# Designing a minibinder for a MerR family regulator

An asparagine, polar amid largely nonpolar and aromatic neighbours, marks the binding site on this MerR family transcriptional regulator from Erwiniaceae. The binder is an 83-residue helical protein that meets the site mainly with its first two helices. All structures and outcomes here are computed, and none has experimental support.

Target sequence: MQIGKLASLTGVSIRMLRYYEKAGLLHPTRSGTNYRHFSQQDVETVRQVLMLNAAGFTLPVIRSLLNCVSSGSAPCEALQVKVHEQLDVIERQMADLDESRGLLQGLLGR

Starting binder: SDEDEVDKLEFFVEAAAFVLRQAARRGGRLSRFERLQFRLVYRRILRYYRRVRRRARRRGGSRYARRVLRRARRILRILRRIL

Structure prediction before any mutation:
């Protein structure tokens, strides 16, 4: 599929999809026609980028996460540290929400 | 650079828009995880929005920068109502 179809399927603008390509998140092929060709896997990749972005990961970390399958264990291990750090941030924020919920529930019980 | 900051702002706005679309598909109620996602993204959007807006006021913003600022402002208003 061409970039316009990918944009339609994902809700991501053509400019941002080119930004993703420049950042190393997408690797379209250019067979015979010089046009960028994307696959259904690229739709999945864009959706993964959107989810990881929403979870608070930075673009360099997202790139490393998506490319980890093809690398040796050492780069993936260093990346796991960054994932654990972000999980800690999320867990702390969830704990704060639980504390606030508990306070509100206590107020209602009075 | 100035355009790098605009692209970063749009990247973060995109995350918020994605979560809002997912919530709309479920009838508009936000899950607990989605509310947390918005807090993380809201602070980031606001920071970059202020930087991009300041630069656009001083130097005259490009058409792209002005469009991203309008979208970011709309998203920030929606998020304030939710949070």
């Amino acid at each position: 599929m061409q970039i316009g179809k990918l944009a339609s399927l994902t809700g991501v603008s053509i400019r941002m999809l080119r930004y993703y390509e420049k950042a190393g998140l997408l690797h379209p092929t250019r067979s015979g026609t010089n046009y960028r060709h994307f696959s259904q896997q690229d739709v999945e990749t864009v959706r993964q980028v959107l989810m990881l972005n929403a979870a608070g990961f930075t673009l360099p970390v997202i790139r490393s996460l998506l490319n980890c399958v093809s690398s040796g264990s050492a780069p993936c291990e260093a990346l796991q540290v960054k994932v654990h750090e972000q999980l800690d941030v999320i867990e702390r924020q969830m704990a704060d929400l639980d504390e606030s919920r508990g306070l509100l529930q206590g107020l209602l019980g009075r | 650079s100035d355009e790098d900051e605009v692209d970063k702002l749009e990247f973060f706005v995109e995350a918020a828009a994605f979560v809002l679309r997912q919530a709309a598909r479920r009838g508009g109620r936000l899950s607990r995880f989605e509310r947390l996602q918005f807090r993380l993204v809201y602070r980031r959007i606001l920071r970059y929005y202020r930087r991009v807006r300041r630069r656009a006021r001083r130097r005259g913003g490009s058409r792209y920068a002005r469009r991203v600022l309008r979208r970011a402002r709309r998203i920030l208003r929606i998020l304030r109502r939710i949070l």

Every edit is made to the binder, and each candidate is built from the best design so far and compared with it.

## Candidate 1

Q: What happens with glycine in place of Phe12 and alanine in place of Arg44? Phe12, in helix 1, grazes target Asn53. Arg44, in helix 2, lies against target Gly56 and hydrogen-bonds to its backbone.

A: Predicted affinity is far lower, no reliable bound structure emerges, and both edits are dropped. Alanine cannot make that hydrogen bond and glycine tends to loosen helices, so either could be responsible.

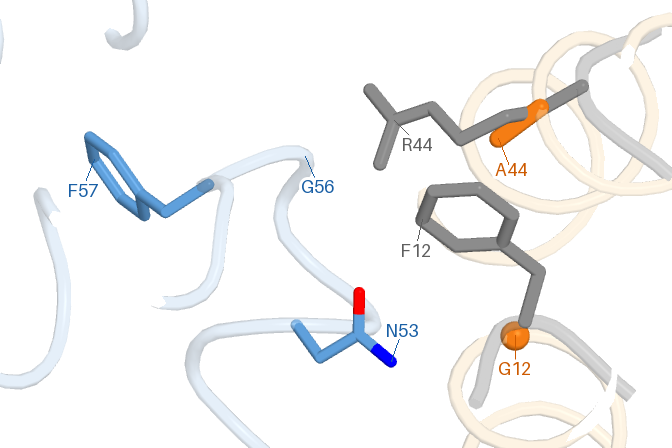
Binder edits Phe12 to glycine and Arg44 to alanine near target Asn53, Gly56 and Phe57, with old side chains gray, new ones orange and target residues blue. Here and below, any dashes link polar atoms that lie close in one sampled model; the discussion ignores those that don't recur across predictions.

## Candidate 2

Q: How does aspartate in place of Glu10 fare? This helix 1 glutamate rests on target Met16.

A: Predicted binding is essentially unchanged, so Glu10 stays. Aspartate still reaches Met16 and keeps the negative charge, which may be why the shorter side chain is tolerated.

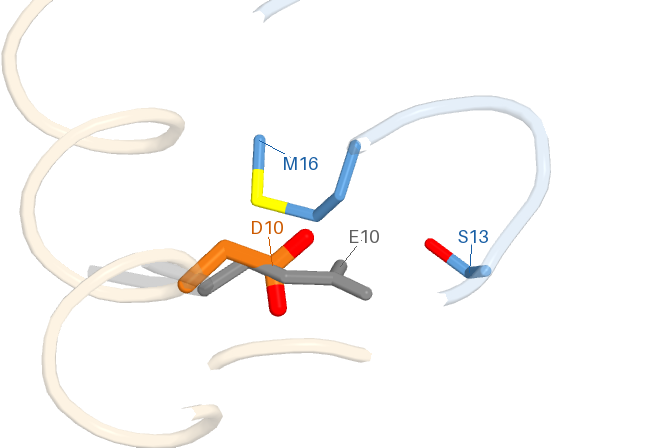
Binder Glu10 to aspartate, with target Ser13 and Met16.

## Candidate 3

Q: What about isoleucine in place of Glu3, which forms a salt bridge from the start of helix 1 to target Arg15?

A: The predicted effect is neutral, and the edit is set aside. Isoleucine only brushes Arg15. The lost bridge seems to matter little, perhaps because binder Asp7 also pairs with that arginine.

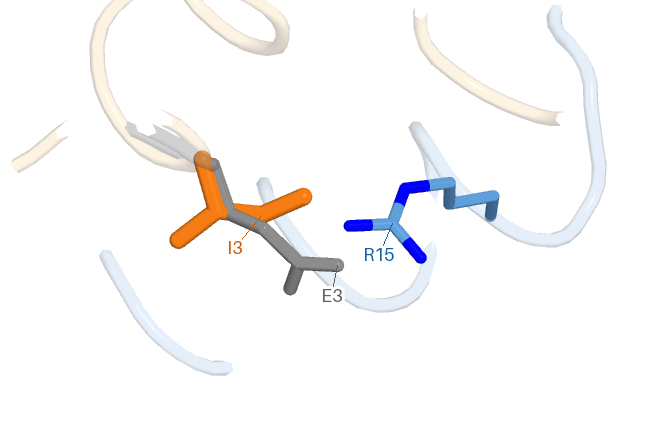
Binder Glu3 to isoleucine, with target Arg15.

## Candidate 4

Q: What comes of isoleucine in place of Leu40? From helix 2, the leucine lightly touches target Ala55, Gln86, Val89, Ile90 and Gln93.

A: Predicted affinity is about the same, and Leu40 remains. Isoleucine makes only glancing contact with target Gly56, Gln86 and Gln93. Being the same size as leucine, it probably fills the space no better.

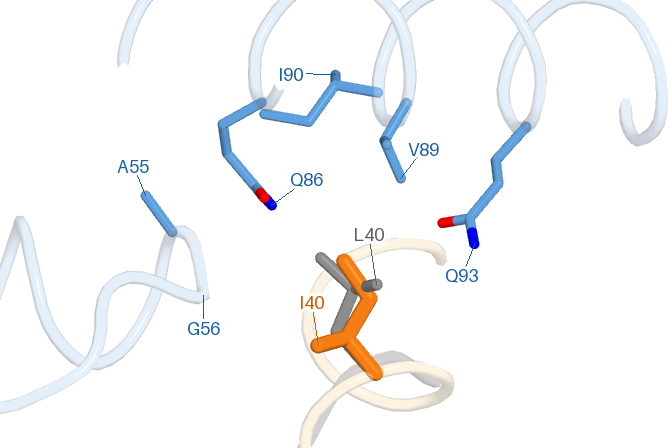
Binder Leu40 to isoleucine, with target Ala55, Gly56, Gln86, Val89, Ile90 and Gln93.

## Candidate 5

Q: What follows from valine in place of Leu36 and phenylalanine in place of Leu40? In helix 2, Leu36 sits against target Ile90, Gln93 and Met94, while Leu40 loosely meets the patch around target Val89.

A: This is expected to be a stronger binder, and it becomes the best design so far. Phe40 presses against target Ala55, Gly56, Val89, Ile90 and Gln93, and Val36 holds on to Ile90 and Gln93. The ring plausibly fills space that leucine left open, with valine making room, though neither edit is tested alone.

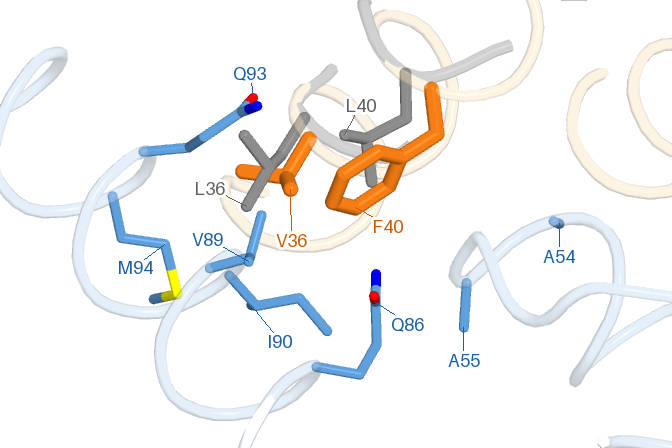
Binder Leu36 to valine and Leu40 to phenylalanine, with target Ala55, Val89, Ile90, Gln93 and Met94.

## Candidate 6

Q: How does the binder respond to valine in place of Lys8 and methionine in place of Gln37? Lys8, in helix 1, skims target Tyr19, and Gln37, in helix 2, lies on target Ala54.

A: Predicted binding is sharply reduced, with no dependable placement on the target, so neither edit is kept. Both trade polar side chains for nonpolar ones, but their effects cannot be separated.

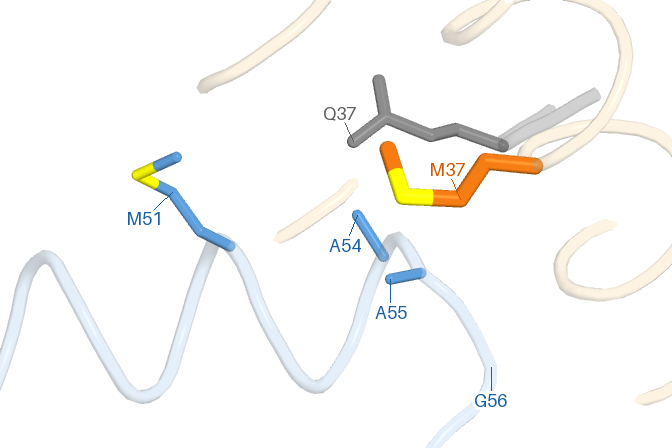
Binder Gln37 to methionine, laid onto the earlier design's pose, with target Met51, Ala54, Ala55 and Gly56.

## Candidate 7

Q: What does tyrosine in place of Glu14 do? This helix 1 residue touches target Val12 and Met16 and hydrogen-bonds to the backbone of target Ser13.

A: The predicted effect is strongly negative, and Glu14 stays. The model finds no convincing complex. A bulky, rigid ring may not fit beside this target loop.

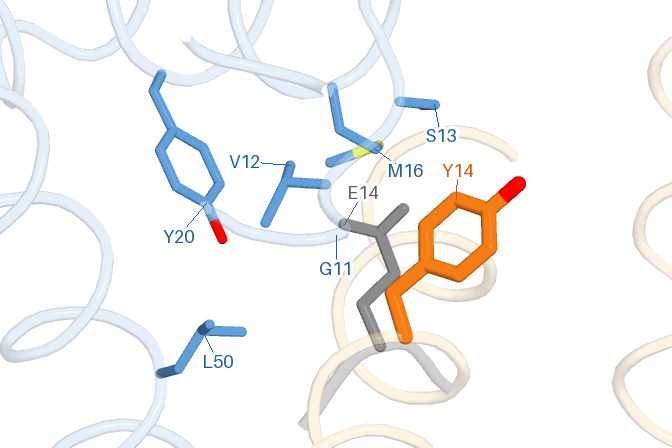
Binder Glu14 to tyrosine, laid onto the earlier design's pose, with target Val12, Ser13, Met16 and Tyr20.

## Candidate 8

Q: What results from alanine in place of Gln37 and methionine in place of Arg39? These helix 2 residues rest on target Ala54 and Leu97, respectively.

A: The candidate is expected to be a much weaker binder and is discarded. Both contacts persist, and binder Phe33 gains one with target Ala55, so the contacts do not explain the drop. Gln37 is also replaced in candidate 6, which casts suspicion on losing it without proving the case.

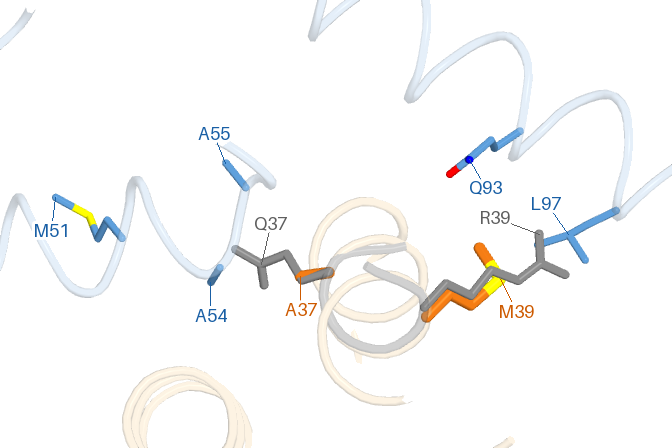
Binder Gln37 to alanine and Arg39 to methionine, with target Ala54, Ala55, Gln93 and Leu97.

## Candidate 9

Q: What about tryptophan in place of Phe11? The phenylalanine reaches from helix 1 among target Met16, Tyr19, Tyr20, Val49, Asn53 and Leu59, and its backbone hydrogen-bonds to Asn53.

A: Predicted affinity is higher, making this the best design so far. Trp11 keeps those contacts, extends to target Leu25 and Ile62, and adds a hydrogen bond to Asn53. The larger ring system likely fills the pocket more fully, and its NH suits the polar asparagine.

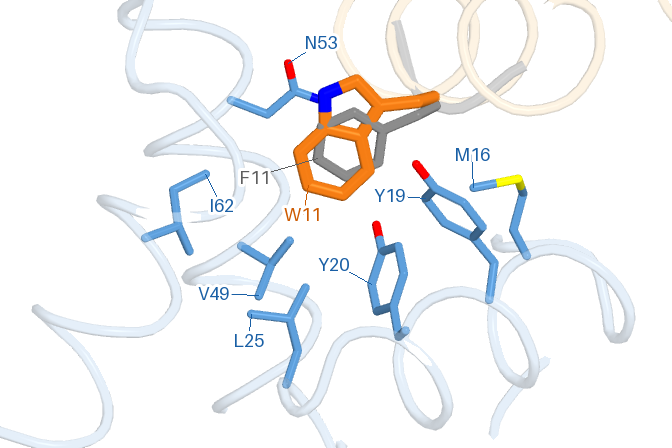
Binder Phe11 to tryptophan, with target Met16, Tyr19, Tyr20, Leu25, Val49, Asn53 and Ile62.

## Candidate 10

Q: How does threonine in place of Val36 compare? In the current model, the valine contacts target Ile90, Gln93 and Met94.

A: Predicted binding is reduced, and Val36 is retained. Threonine keeps Gln93 and Met94 but loses Ile90. It has nearly the shape of valine, so the likely cost is a hydroxyl where the target favors a methyl.

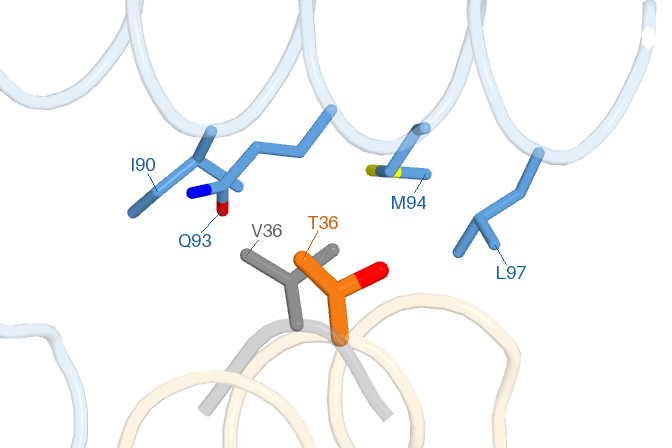
Binder Val36 to threonine, with target Ile90, Gln93, Met94 and Leu97.

## Candidate 11

Q: What happens with aspartate in place of Glu3 and glycine in place of Glu14? Glu3 pairs with target Arg15, while Glu14 meets target Val12, Met16 and the Ser13 backbone.

A: Predicted affinity falls steeply, the binding position becomes uncertain, and the pair is dropped. Glycine is the likelier cause, since it removes the side chain and may destabilize helix 1, whereas position 3 has already tolerated isoleucine.

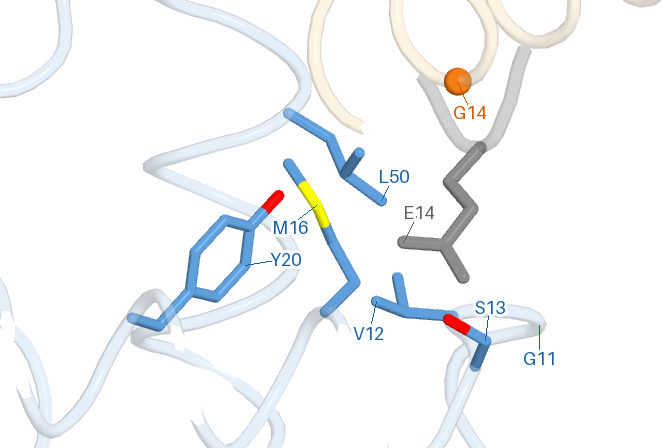
Binder Glu14 to glycine, with target Val12, Ser13, Met16 and Tyr20.

## Candidate 12

Q: And aspartate in place of Glu3 together with tyrosine in place of Phe40? Glu3 bridges to target Arg15, and Phe40 covers target Ala55, Gly56, Val89, Ile90 and Gln93.

A: The predicted effect is negligible, so neither edit is adopted. Asp3 keeps the salt bridge. Tyr40 stays firmly against only Gly56, and binder Val36 loses target Ile90, losses that the outcome does not reflect. Tolerance of Asp3 here points further toward glycine as the problem in candidate 11.

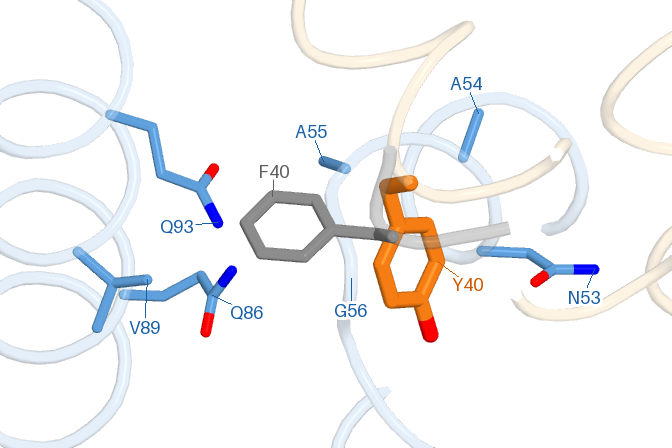
Binder Phe40 to tyrosine, with target Ala55, Gly56, Val89 and Gln93.

## Candidate 13

Q: What comes of asparagine in place of Asp7? This helix 1 aspartate forms a salt bridge with target Arg15 and leans on target Tyr19.

A: Predicted binding holds steady, and Asp7 stays. Asparagine keeps the Tyr19 contact but gives up the bridge. Exposed charge pairs often contribute little, and binder Glu3 is still available to Arg15.

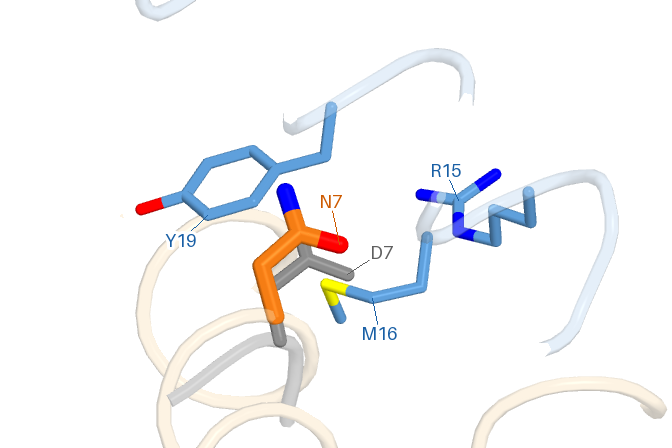
Binder Asp7 to asparagine, with target Arg15, Met16 and Tyr19.

## Candidate 14

Q: How does tyrosine in place of Glu10 fare? The glutamate now hydrogen-bonds to target Ser13 as well as resting on target Met16.

A: A far weaker binder is expected, with no trustworthy bound arrangement, and the edit is rejected. Since aspartate is tolerated here, the ring's bulk or the lost negative charge may be to blame.

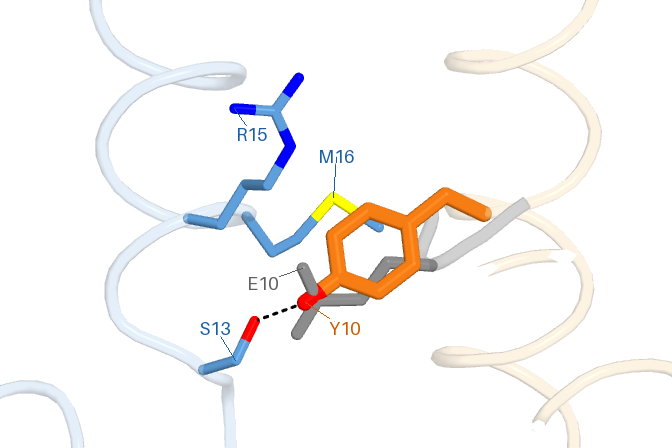
Binder Glu10 to tyrosine, with target Ser13, Arg15 and Met16.

## Candidate 15

Q: What does tryptophan in place of Glu3, a salt-bridge partner of target Arg15, do?

A: Predicted affinity barely moves, so Glu3 remains. Trp3 lies against target Met16, Tyr19 and Leu59. Elsewhere, binder Phe18 gains target Arg47 and binder Phe40 loses target Gly56. These changes may cancel, or this end of the helix may simply contribute little.

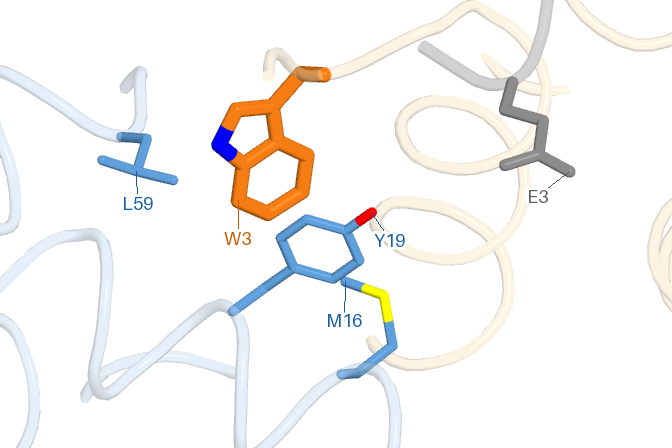
Binder Glu3 to tryptophan, the old binder laid onto the new pose, with target Met16, Tyr19 and Leu59.

## Candidate 16

Q: What follows from asparagine in place of Glu14, which touches target Val12 and Met16 and hydrogen-bonds to the Ser13 backbone?

A: Predicted binding is about unchanged, and the edit is not carried forward. Asn14 lightly contacts target Gly11, Val12, Met16 and Leu50, while binder Phe18 gains target Arg47. Given the tyrosine and glycine results, a modest polar side chain seems to matter more than the charge or that hydrogen bond.

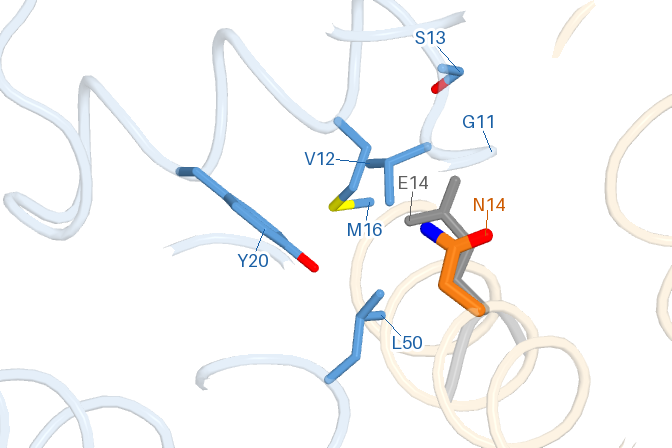
Binder Glu14 to asparagine, with target Gly11, Val12, Ser13, Met16 and Leu50.

## Candidate 17

Q: What about tyrosine in place of Arg35, a helix 2 residue that just reaches target Leu97?

A: The predicted effect is positive, and the edit is kept. Tyr35 settles against Leu97. An aromatic face probably covers this nonpolar side chain better than a flexible, charged arginine does.

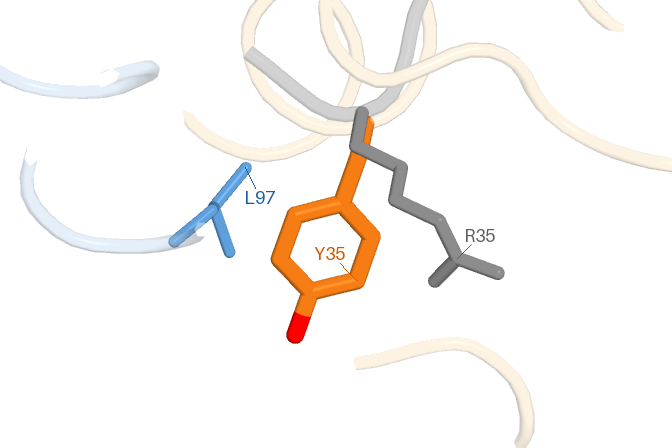
Binder Arg35 to tyrosine, with target Leu97.

## The final design

Candidate 17 is the best overall, carrying Trp11, Tyr35, Val36 and Phe40. Its modelled interface is confident, and it is expected to be a much stronger binder than the starting design.

Final binder: SDEDEVDKLEWFVEAAAFVLRQAARRGGRLSRFEYVQFRFVYRRILRYYRRVRRRARRRGGSRYARRVLRRARRILRILRRIL

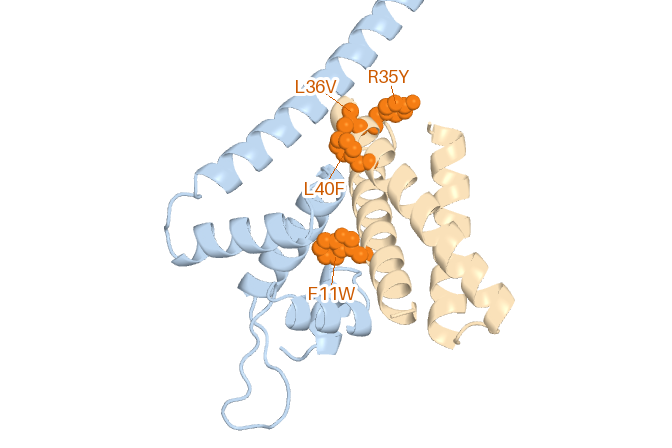
The final complex, with the target pale blue, the binder pale orange and side chains that differ from the start as orange spheres.

## What this target wants

The predictions favor nonpolar contact in two regions. On binder helix 1, tryptophan at position 11 fills the pocket around target Tyr20 and hydrogen-bonds to Asn53, while the untested Ala15 and Phe18 cover the neighbouring surface. On helix 2, they favor tyrosine at 35 against target Leu97, and valine at 36 paired with phenylalanine at 40 around target Ile90, though tyrosine at 40 is tolerated.

Near target Ser13, the predictions favor an acidic residue at binder position 10 and a modest polar one at 14. Either salt bridge to target Arg15, from binder position 3 or 7, appears dispensable on its own.

They argue against tyrosine at binder positions 10 or 14, threonine at 36 and probably glycine at 14. Binder Lys8, Phe12, Gln37, Arg39 and Arg44 are safest left alone: paired edits there greatly reduce predicted binding, although no single residue can be blamed.